Mutating an antibody Fv against a Pseudomonas recombinase

The target was a resolvase/invertase-type recombinase catalytic domain-containing protein from Pseudomonas.

Target sequence: MATYAYSLIGKNPDNNYCQVCDIGKPDQAFVEKGSYGSVPVLKRPKFLEALKVLRKGDTFTISSLSVLSIDPEPRPGEMLATLRTLQATGAYVVFVQEGWALSSSLGKQFLLTLRALAQLENTVRRIRL

Starting Fv, with heavy (H:) and light (L:) chains each numbered sequentially: VH: QVQLQESGPGLVKPSETLSLTCTVSGFDLDDGLWHWVRQAPGKGLEWLGVIYANGNTRYNTPFTSRLTISVDTSKNQFSLKLSSVTAADTAVYYCARYFFGVLPHWGQGTLVTVSS VL: EIVLTQSPDFQSVTPKEKVTITCRASQSVSSYLHWYQQKPDQSPKLLIKHASESASGIPSRFSGSGSGTDFTLTINSLEAEDAATYYCQQSYSSPLTFGQGTKLEIK

Predicted complex (target, then binder):
């Protein structure tokens, strides 16, 4: 079983992101340039490289949920899609700064909350369009 | 209700291995990151390391050669082994739960004395 | 490694007075700075999380402020039960580190 890490580095240090939460000695670290913080996570080159190597039973450590957000505004639907893609790998996904795994009861509750927010986001967008 | 409780021998001879277990109740190990912190008599707090429920670990740099943290998810426990101990390793050892950047839950602590 | 330096190391304080304890980080920790109280022979107790957010059940006389490198714990109207050692802790990067502690005694 392999251990991988994902982080977003080089982003402005005053933006309150934890850039490195050292989580052991990963077999490979996937480090995204901070400029990709405005790019959807599922389009980020290093994140896509990580998805290609992740297998069921691997560990995927992410420094914080904040590196999966998209500047300048969070997009619940896109984060939900990212987290469901990670679930589909079967890897053990951990958010180090937050201190819980995606498969935990807290992770399941977070996914339910994201689903509700994504539904609201879609409703508001339809009304305004 | 969350409880963490340290257990293990309070006296260890120099050069031997210090071994402690933390029993967790009220949370599954997946619902946190699990830390060991120690405090030498009259001194401050020193972080030793962290373990995840799947067994992955991170150790503070001075301890990387001597420290082993492990989990037993079937018993909802995590453990510490510190090899080649000296008098400098005499301390109160705490287990703690990490959650959202903080350590909101601590065990009562157990004094381990390293003496001949 | 991020070093946290507290000031003062020790303070003797009259009840009902305001107490201020500072913590300076060797580099920015954003808002990932937390405060603990430890009474003799007890485990540390979380007081303030994320620089300024009170933990559950903490009296309102405790407050925190700051961001980046400079942080303050304030005790408004000190009570006798507040005699303890106070620690700051950062969770911005591994290893987690603590300040050296500030001991408060009551005059």
């Amino acid at each position: 079983m392999a251990t991988y890490a994902y982080s977003l580095i080089g982003k402005n240090p005053d933006n309150n992101y934890c850039q490195v939460c050292d989580i052991g000695k990963p077999d490979q670290a996937f480090v995204e340039k901070g400029s990709y913080g405005s790019v959807p996570v599922l389009k980020r080159p290093k994140f896509l490289e990580a998805l290609k190597v992740l297998r069921k039973g691997d560990t995927f450590t992410i420094s914080s949920l904040s590196v999966l957000s998209i500047d300048p505004e969070p997009r619940p639907g896109e984060m939900l899609a990212t987290l469901r893609t990670l679930q589909a790998t079967g890897a053990y996904v951990v958010f180090v700064q937050e201190g819980w795994a995606l498969s935990s009861s807290l992770g399941k509750q977070f996914l339910l909350t994201l689903r509700a927010l994504a539904q609201l986001e879609n409703t508001v967008r339809r009304i305004r369009l | 209700q969350v409880q963490l409780q340290e257990s293990g021998p309070g006296l260890v001879k120099p050069s031997e291995t210090l071994s402690l277990t933390c029993t967790v109740s009220g949370f599954d190990l997946d619902d946190g990151l699990w830390h060991w912190v120690r405090q030498a008599p009259g001194k401050g707090l020193e972080w030793l390391g962290v373990i995840y429920a799947n067994g992955n670990t991170r150790y503070n740099t001075p301890f990387t050669s001597r420290l082993t943290i492990s989990v037993d998810t079937s018993k909802n426990q995590f453990s510490l082994k510190l090899s080649s101990v000296t008098a400098a390793d005499t301390a109160v050892y705490y287990c703690a739960r990490y959650f959202f950047g903080v350590l909101p839950h601590w065990g009562q602590g157990t004094l381990v004395t390293v003496s001949s | 490694e991020i070093v946290l330096t507290q000031s003062p190391d020790f303070q003797s304080v009259t009840p009902k007075e305001k107490v201020t304890i500072t913590c300076r980080a060797s580099q920015s920790v954003s808002s990932y700075l937390h405060w603990y109280q430890q009474k003799p022979d007890q485990s540390p107790k979380l007081l303030i999380k994320h620089a300024s957010e009170s933990a559950s059940g903490i009296p309102s006389r405790f407050s925190g402020s700051g961001s980046g490198t400079d942080f303050t714990l304030t005790i408004n109207s000190l009570e006798a039960e507040d005699a303890a050692t106070y620690y700051c802790q950062q969770s911005y990067s591994s290893p987690l580190t603590f300040g050296q502690g500030t001991k408060l005694e009551i005059k």

All structures and effects on binding described here were computed, and none was tested by experiment.

Step 1 made H:D30I and H:Y98T in the starting design, which served as the reference until a variant surpassed it. H:Asp30, in CDR-H1, hydrogen-bonded to target Tyr92 and rested against Ser104 (target residues carry no prefix). H:Tyr98, in CDR-H3, lay against Gln97 and Gly99 and bonded to the Gln97 backbone. The pair was predicted to be very harmful, and no reliable complex emerged. Lost hydrogen bonds and lost aromatic packing were both plausible causes.

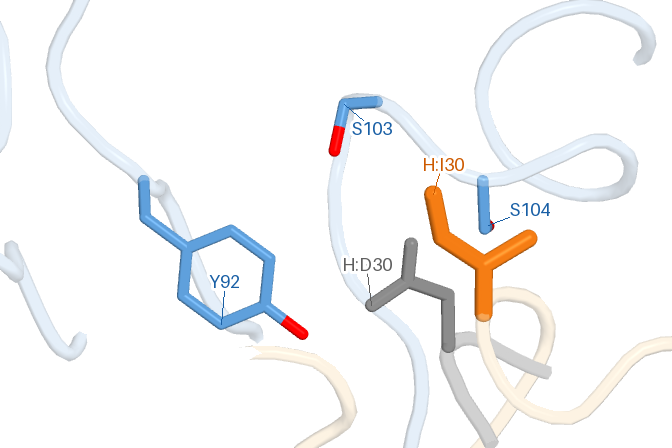
H:D30I near target Tyr92, Ser103 and Ser104, with the old side chain gray, the new one orange and target residues blue. These views use one predicted model apiece and draw its polar contacts as dashes; the discussion ignores those that don't recur across predictions.

Step 2 combined H:Y52G with H:Y98S. H:Tyr52, in CDR-H2, covered Ile23 and Thr61, while H:Tyr98 met Gln97 and Gly99. The prediction was of severe harm, with the binder's placement left uncertain. Removing both rings probably took away too much contact surface, though their separate costs were unknown.

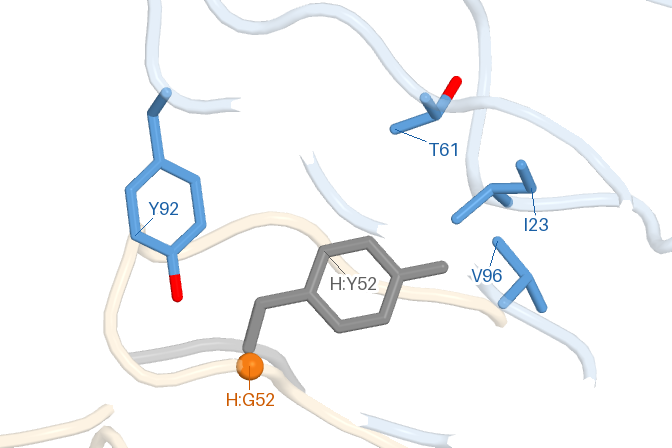
H:Y52G laid onto the earlier design's pose, with target Ile23, Thr61, Tyr92 and Val96.

Step 3 tried H:Y52L and H:A53G, replacing the ring over Ile23 and Thr61 and an alanine that only grazed Tyr92. Together they were predicted to be very helpful, and the variant became the reference. H:Leu52 packed against Ile23 and Val94, and the H:Gly53 backbone hydrogen-bonded to Tyr92. H:Asp30 added packing on Tyr92 and H:Thr57 paired backbones with Gly24, although L:Tyr92 lost its bond to Tyr17. Leucine may have suited the aliphatic patch while glycine let the loop approach Tyr92, but neither mutation was tested alone.

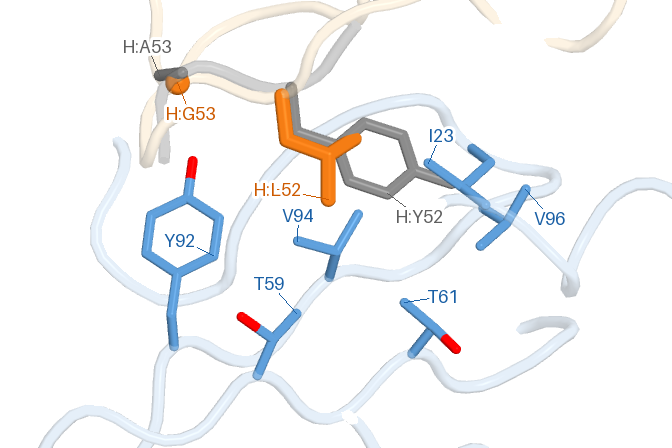
H:Y52L and H:A53G with target Ile23, Thr61, Tyr92 and Val94.

Step 4 introduced H:G32Q and H:F100R. H:Gly32 lightly touched Gly99, and H:Phe100 lay on Glu98 while its backbone bonded to those of Gln97 and Glu98. This combination was predicted to be strongly harmful and gave no trustworthy pose. A side chain at H:32 might have crowded the target, or flexible, charged arginine might have been a poor substitute for the ring.

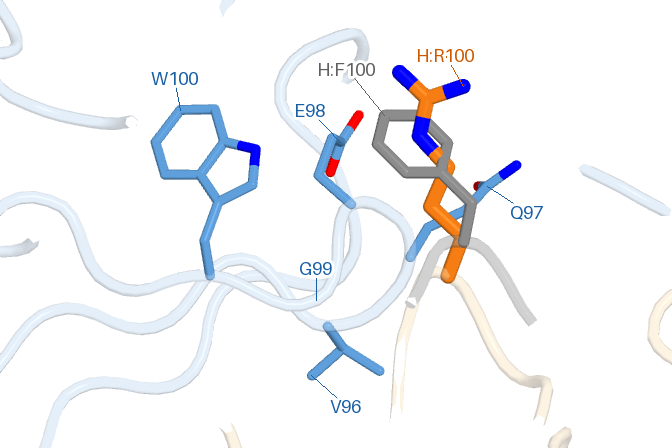
H:F100R beside the target stretch from Val96 to Trp100.

In step 5 the mutations were H:N54W and H:Y98N. H:Asn54 hydrogen-bonded to Thr59 and leaned on Tyr92, and H:Tyr98 covered Gly99. The predicted effect was very harmful, and the complex could not be modeled with confidence. Tryptophan may have been too bulky for a small polar site, while asparagine could hardly reproduce tyrosine's flat surface.

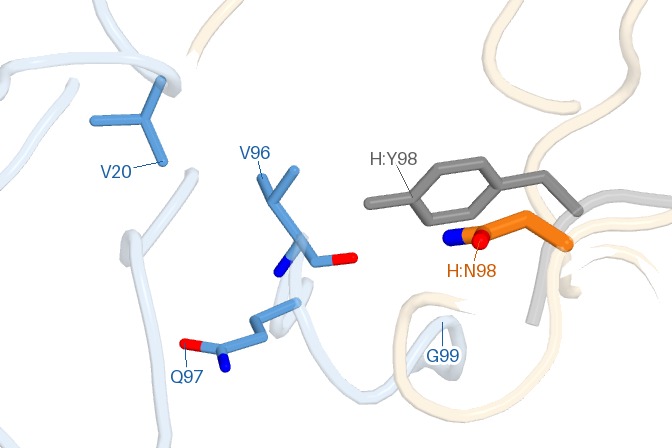
H:Y98N with target Val20, Val96, Gln97 and Gly99.

Step 6 paired H:N56Q with H:R58N in CDR-H2. H:Asn56 hydrogen-bonded to Thr3 and Thr59, and H:Arg58 lay across Asp22 and Ile23. The pair was predicted to be harmless but offered no clear gain, so the reference stayed. H:Gln56 kept only the Thr3 bond, and H:Asn58 touched Ile23 and Gly24. H:Asp31 and H:Tyr98 gained hydrogen bonds, whereas H:Thr57 lost its bond to Gly24 and H:Phe99 its packing on Trp100 and Leu106. The gains and losses apparently balanced.

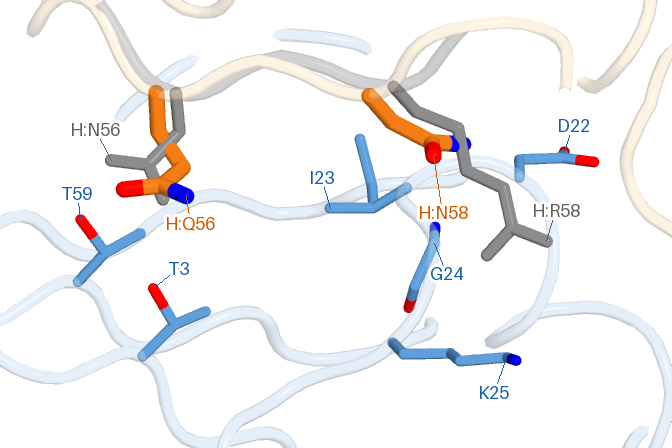
H:N56Q and H:R58N with target Thr3, Asp22, Ile23, Gly24 and Thr59.

Step 7 made the single mutation H:V50T, at a CDR-H2 residue that just brushed Ile23. It was predicted to be very harmful. H:Thr50 brushed Ile23 in the same way, and H:Phe100 lost its backbone bond to Gln97, which hardly explained so large an effect. Since threonine has nearly valine's shape, the cost may have come from putting a hydroxyl in nonpolar surroundings.

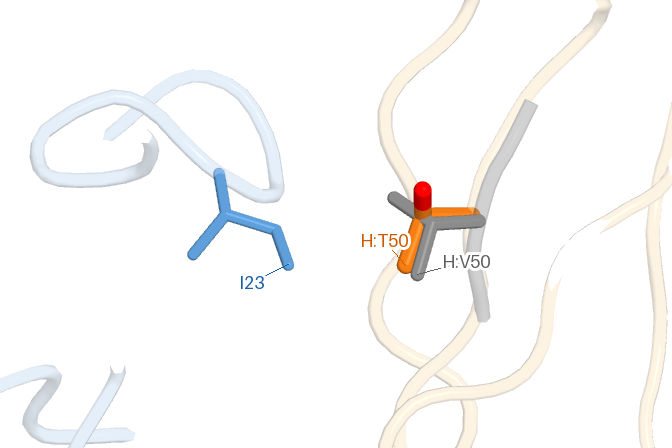
H:V50T next to target Ile23.

Step 8 tested H:G53L, where the glycine backbone hydrogen-bonded to Tyr92. Considerable harm was predicted. H:Leu53 scarcely touched Tyr92 and the bond was gone, while H:Asp30 lost its hold on Tyr92 and its backbone bond to Ala101. The added side chain seemed to disturb the way CDR-H1 and CDR-H2 shared this target tyrosine.

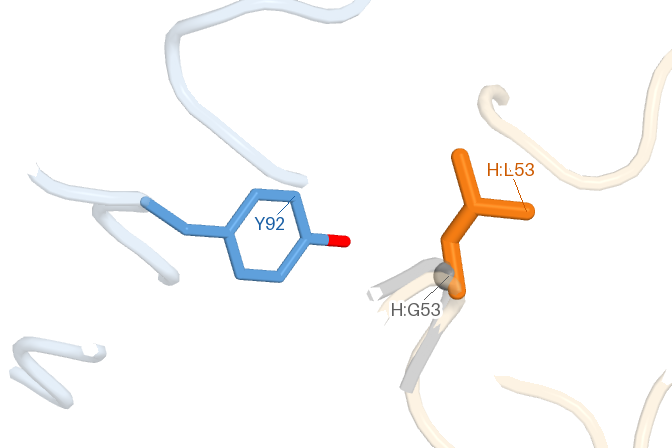
H:G53L next to target Tyr92.

Step 9 made H:R97I at the base of CDR-H3, where the arginine had only marginal contact with Leu106. The mutation was predicted to be highly harmful, leaving no dependable pose. That faint contact could not account for the result, and the arginine may instead have supported the loop's shape.

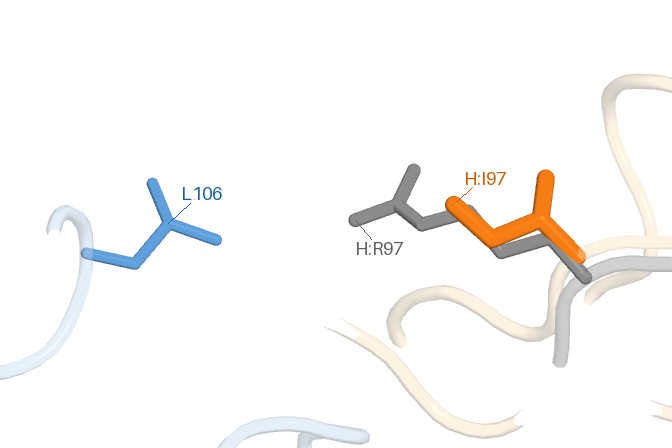
H:R97I near target Leu106.

Step 10 joined H:Y98G to L:S93Y. H:Tyr98 rested on Gly99, and L:Ser93, in CDR-L3, only skimmed Gln19. The outcome was predicted to be very harmful, with no convincing placement of the binder. Threonine, serine, asparagine and glycine at H:98 had now all accompanied large losses. This suggested that the ring mattered, although each replacement came with another mutation.

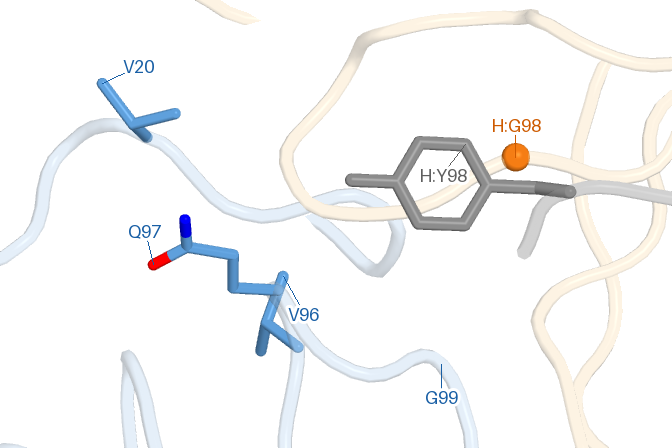
H:Y98G with target Val20, Val96, Gln97 and Gly99.

Step 11 tried H:G53F at the glycine whose backbone bonded to Tyr92. It was predicted to be harmful, though less so than leucine. H:Phe53 packed against Tyr92, and H:Asp30 again lost its contacts there. In partial return, H:Asp31 gained contacts with Ser104 and Leu106, and H:Gly32 paired backbones with Gly99. Size alone evidently did not set the penalty, and a flat ring may have recovered packing that branched leucine could not.

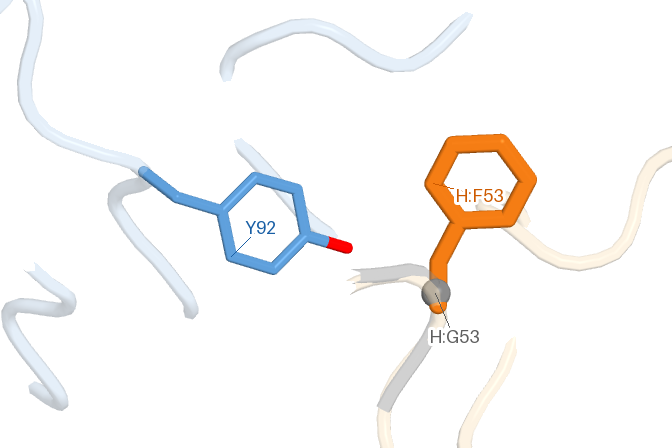
H:G53F next to target Tyr92.

Step 12 combined H:D31K and H:R58H. H:Asp31 hydrogen-bonded to the side chain and backbone of Ser105, and H:Arg58 lay on Asp22 and Ile23. Modeling predicted a strongly harmful effect. H:Lys31 merely rested against Ser104, H:His58 kept only Ile23, and H:Asp30 lost its side-chain contacts with Tyr92 and its bond to Ala101, bonding to Tyr92 through its backbone instead. Because H:58 had tolerated a change in step 6, suspicion fell more on lysine, whose side chain cannot accept hydrogen bonds as aspartate does.

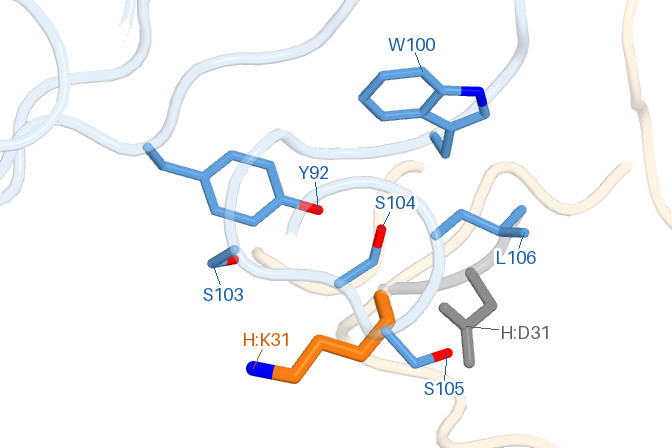
H:D31K with target Tyr92, Ser104, Ser105 and Leu106.

Step 13 made H:N56P, replacing the asparagine that bonded to Thr3 and Thr59 and packed on the latter. The mutation was predicted to be helpful and was carried into a new reference. H:Pro56 kept the packing on Thr59 without the hydrogen bonds, and H:Gly32 gained a backbone bond to Gly99. Proline restricts the backbone and may have steadied CDR-H2 in a suitable shape. The lost bonds were perhaps worth little, as is common where water competes for them.

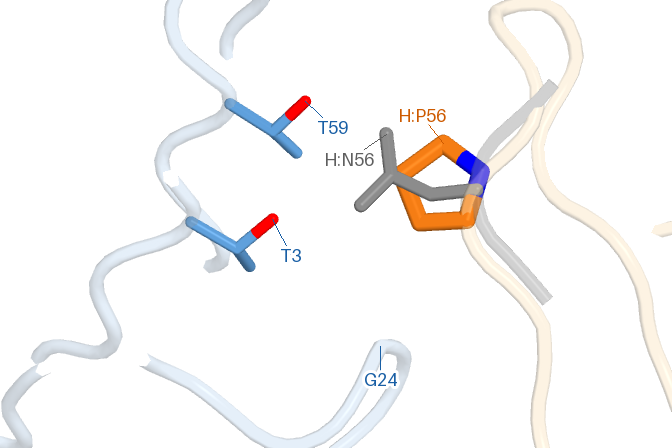
H:N56P with target Thr3, Gly24 and Thr59.

Step 14 introduced H:D31L and L:Y32E. H:Asp31 now bonded to Ser104 and Ser105, while L:Tyr32, in CDR-L1, lay against Gln97. The two were predicted to be very harmful together, and no reliable pose was found. Leucine's side chain cannot hydrogen-bond to serines, which echoed step 12, but exchanging the light-chain ring for a charge could also have been responsible.

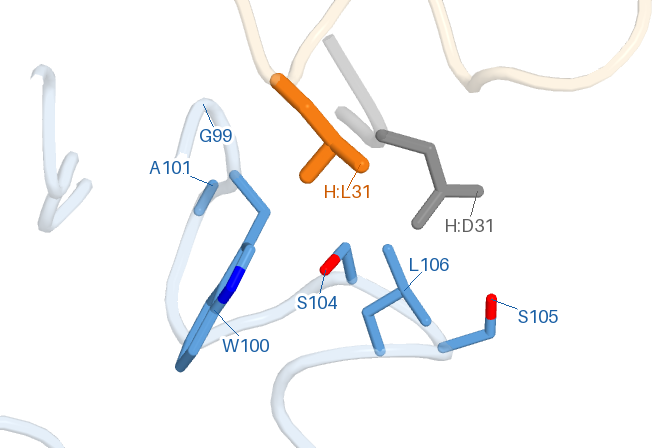
H:D31L with target Trp100, Ser104, Ser105 and Leu106.

Step 15 tested H:N54L with H:R58T. H:Asn54 bonded to Thr59 and touched Tyr92, and H:Arg58 formed a salt bridge with Asp22. The predicted harm was large. H:Leu54 bonded to Tyr92 through its backbone, and H:Thr58 bonded to the Gly24 backbone. CDR-H1 gained contacts, but H:Leu52 left Val94 and H:Tyr98 left Gly99. Losing the Thr59 bond, the salt bridge or both probably outweighed the gains.

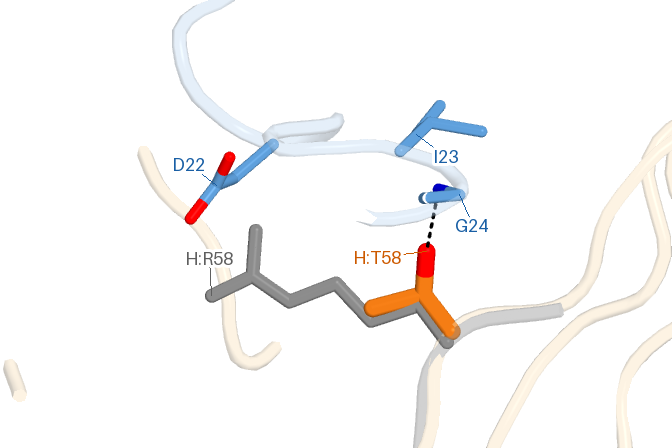
H:R58T with target Asp22, Ile23 and Gly24.

Step 16 made L:Y92H and L:S94N in CDR-L3. L:Tyr92 grazed Pro13 and Gln19, and L:Ser94 just reached Val20. The pair was predicted to be harmless, essentially neutral, and was not kept. L:His92 bonded to the backbones of Asp14 and Asn16, while L:Asn94 bonded to the Gln19 backbone and packed against Gln19 and Asp22. L:Ser30 gained a bond to Asn15, and H:Asp31 lost one to Ser105. The new polar contacts may only have repaid the cost of displacing water.

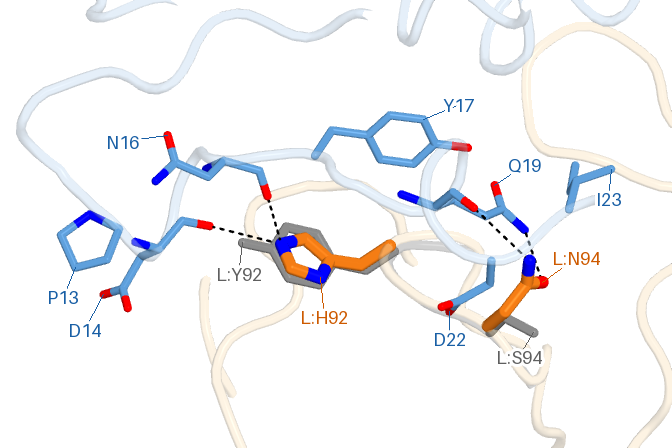
L:Y92H and L:S94N with target Pro13, Asp14, Asn16, Gln19 and Asp22.

Step 17 paired H:G101N with L:P95T. H:Gly101, in CDR-H3, lightly touched Gln97, and L:Pro95 had no consistent contact with the target. The combination was predicted to be helpful and became the reference. H:Asn101 packed against Gln97 and took over the backbone bond to it from H:Phe100, while L:Thr95 still made no lasting contact. H:Leu33, H:Val50 and H:Tyr98 gained packing on Val96, Ile23 and Gln97, respectively. A closer fit around Gln97 was a likely reason, although an indirect contribution from L:P95T could not be excluded.

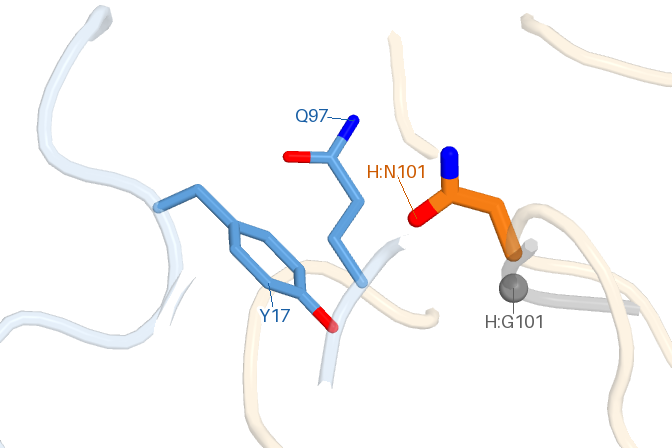
H:G101N with target Tyr17 and Gln97.

The step 17 design was the best overall. It carried H:Y52L, H:A53G, H:N56P, H:G101N and L:P95T, which together were predicted to be very helpful relative to the start.

Final sequence: VH: QVQLQESGPGLVKPSETLSLTCTVSGFDLDDGLWHWVRQAPGKGLEWLGVILGNGPTRYNTPFTSRLTISVDTSKNQFSLKLSSVTAADTAVYYCARYFFNVLPHWGQGTLVTVSS VL: EIVLTQSPDFQSVTPKEKVTITCRASQSVSSYLHWYQQKPDQSPKLLIKHASESASGIPSRFSGSGSGTDFTLTINSLEAEDAATYYCQQSYSSTLTFGQGTKLEIK

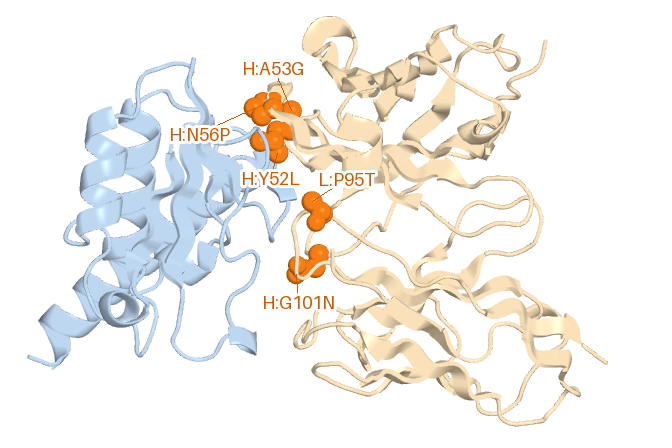
The final complex, with the target pale blue, the binder pale orange and side chains that differ from the start as orange spheres.

The predictions favored an interface carried mainly by the heavy chain. Its polar sites were best served by short hydrogen-bond acceptors: H:Asp30 at Tyr92 and Ser103, H:Asp31 at Ser104 and Ser105, and H:Asn54 at Thr59. The nonpolar patch of Ile23, Val94 and Val96 was matched by aliphatic H:Leu33, H:Val50 and H:Leu52. Along Gln97 to Trp100, the favored design combined the rings of H:Tyr98, H:Phe99, H:Phe100 and L:Tyr32 with backbone bonds from H:Gly32 and H:Asn101. Glycine at H:53, proline at H:56 and arginine at H:97 were also preferred, probably for loop shape. H:58 tolerated asparagine in one pairing, and extra polar contacts from L:92 and L:94 brought no clear predicted gain.

The clearest things to avoid, each predicted from a single mutation, were a polar threonine at H:50, a bulky side chain at H:53 and isoleucine in place of H:Arg97. Less certainly, because the evidence came from pairs, the predictions also weighed against shrinking H:Tyr98, putting a positive or nonpolar residue at H:31, and placing a large hydrophobic one at H:54.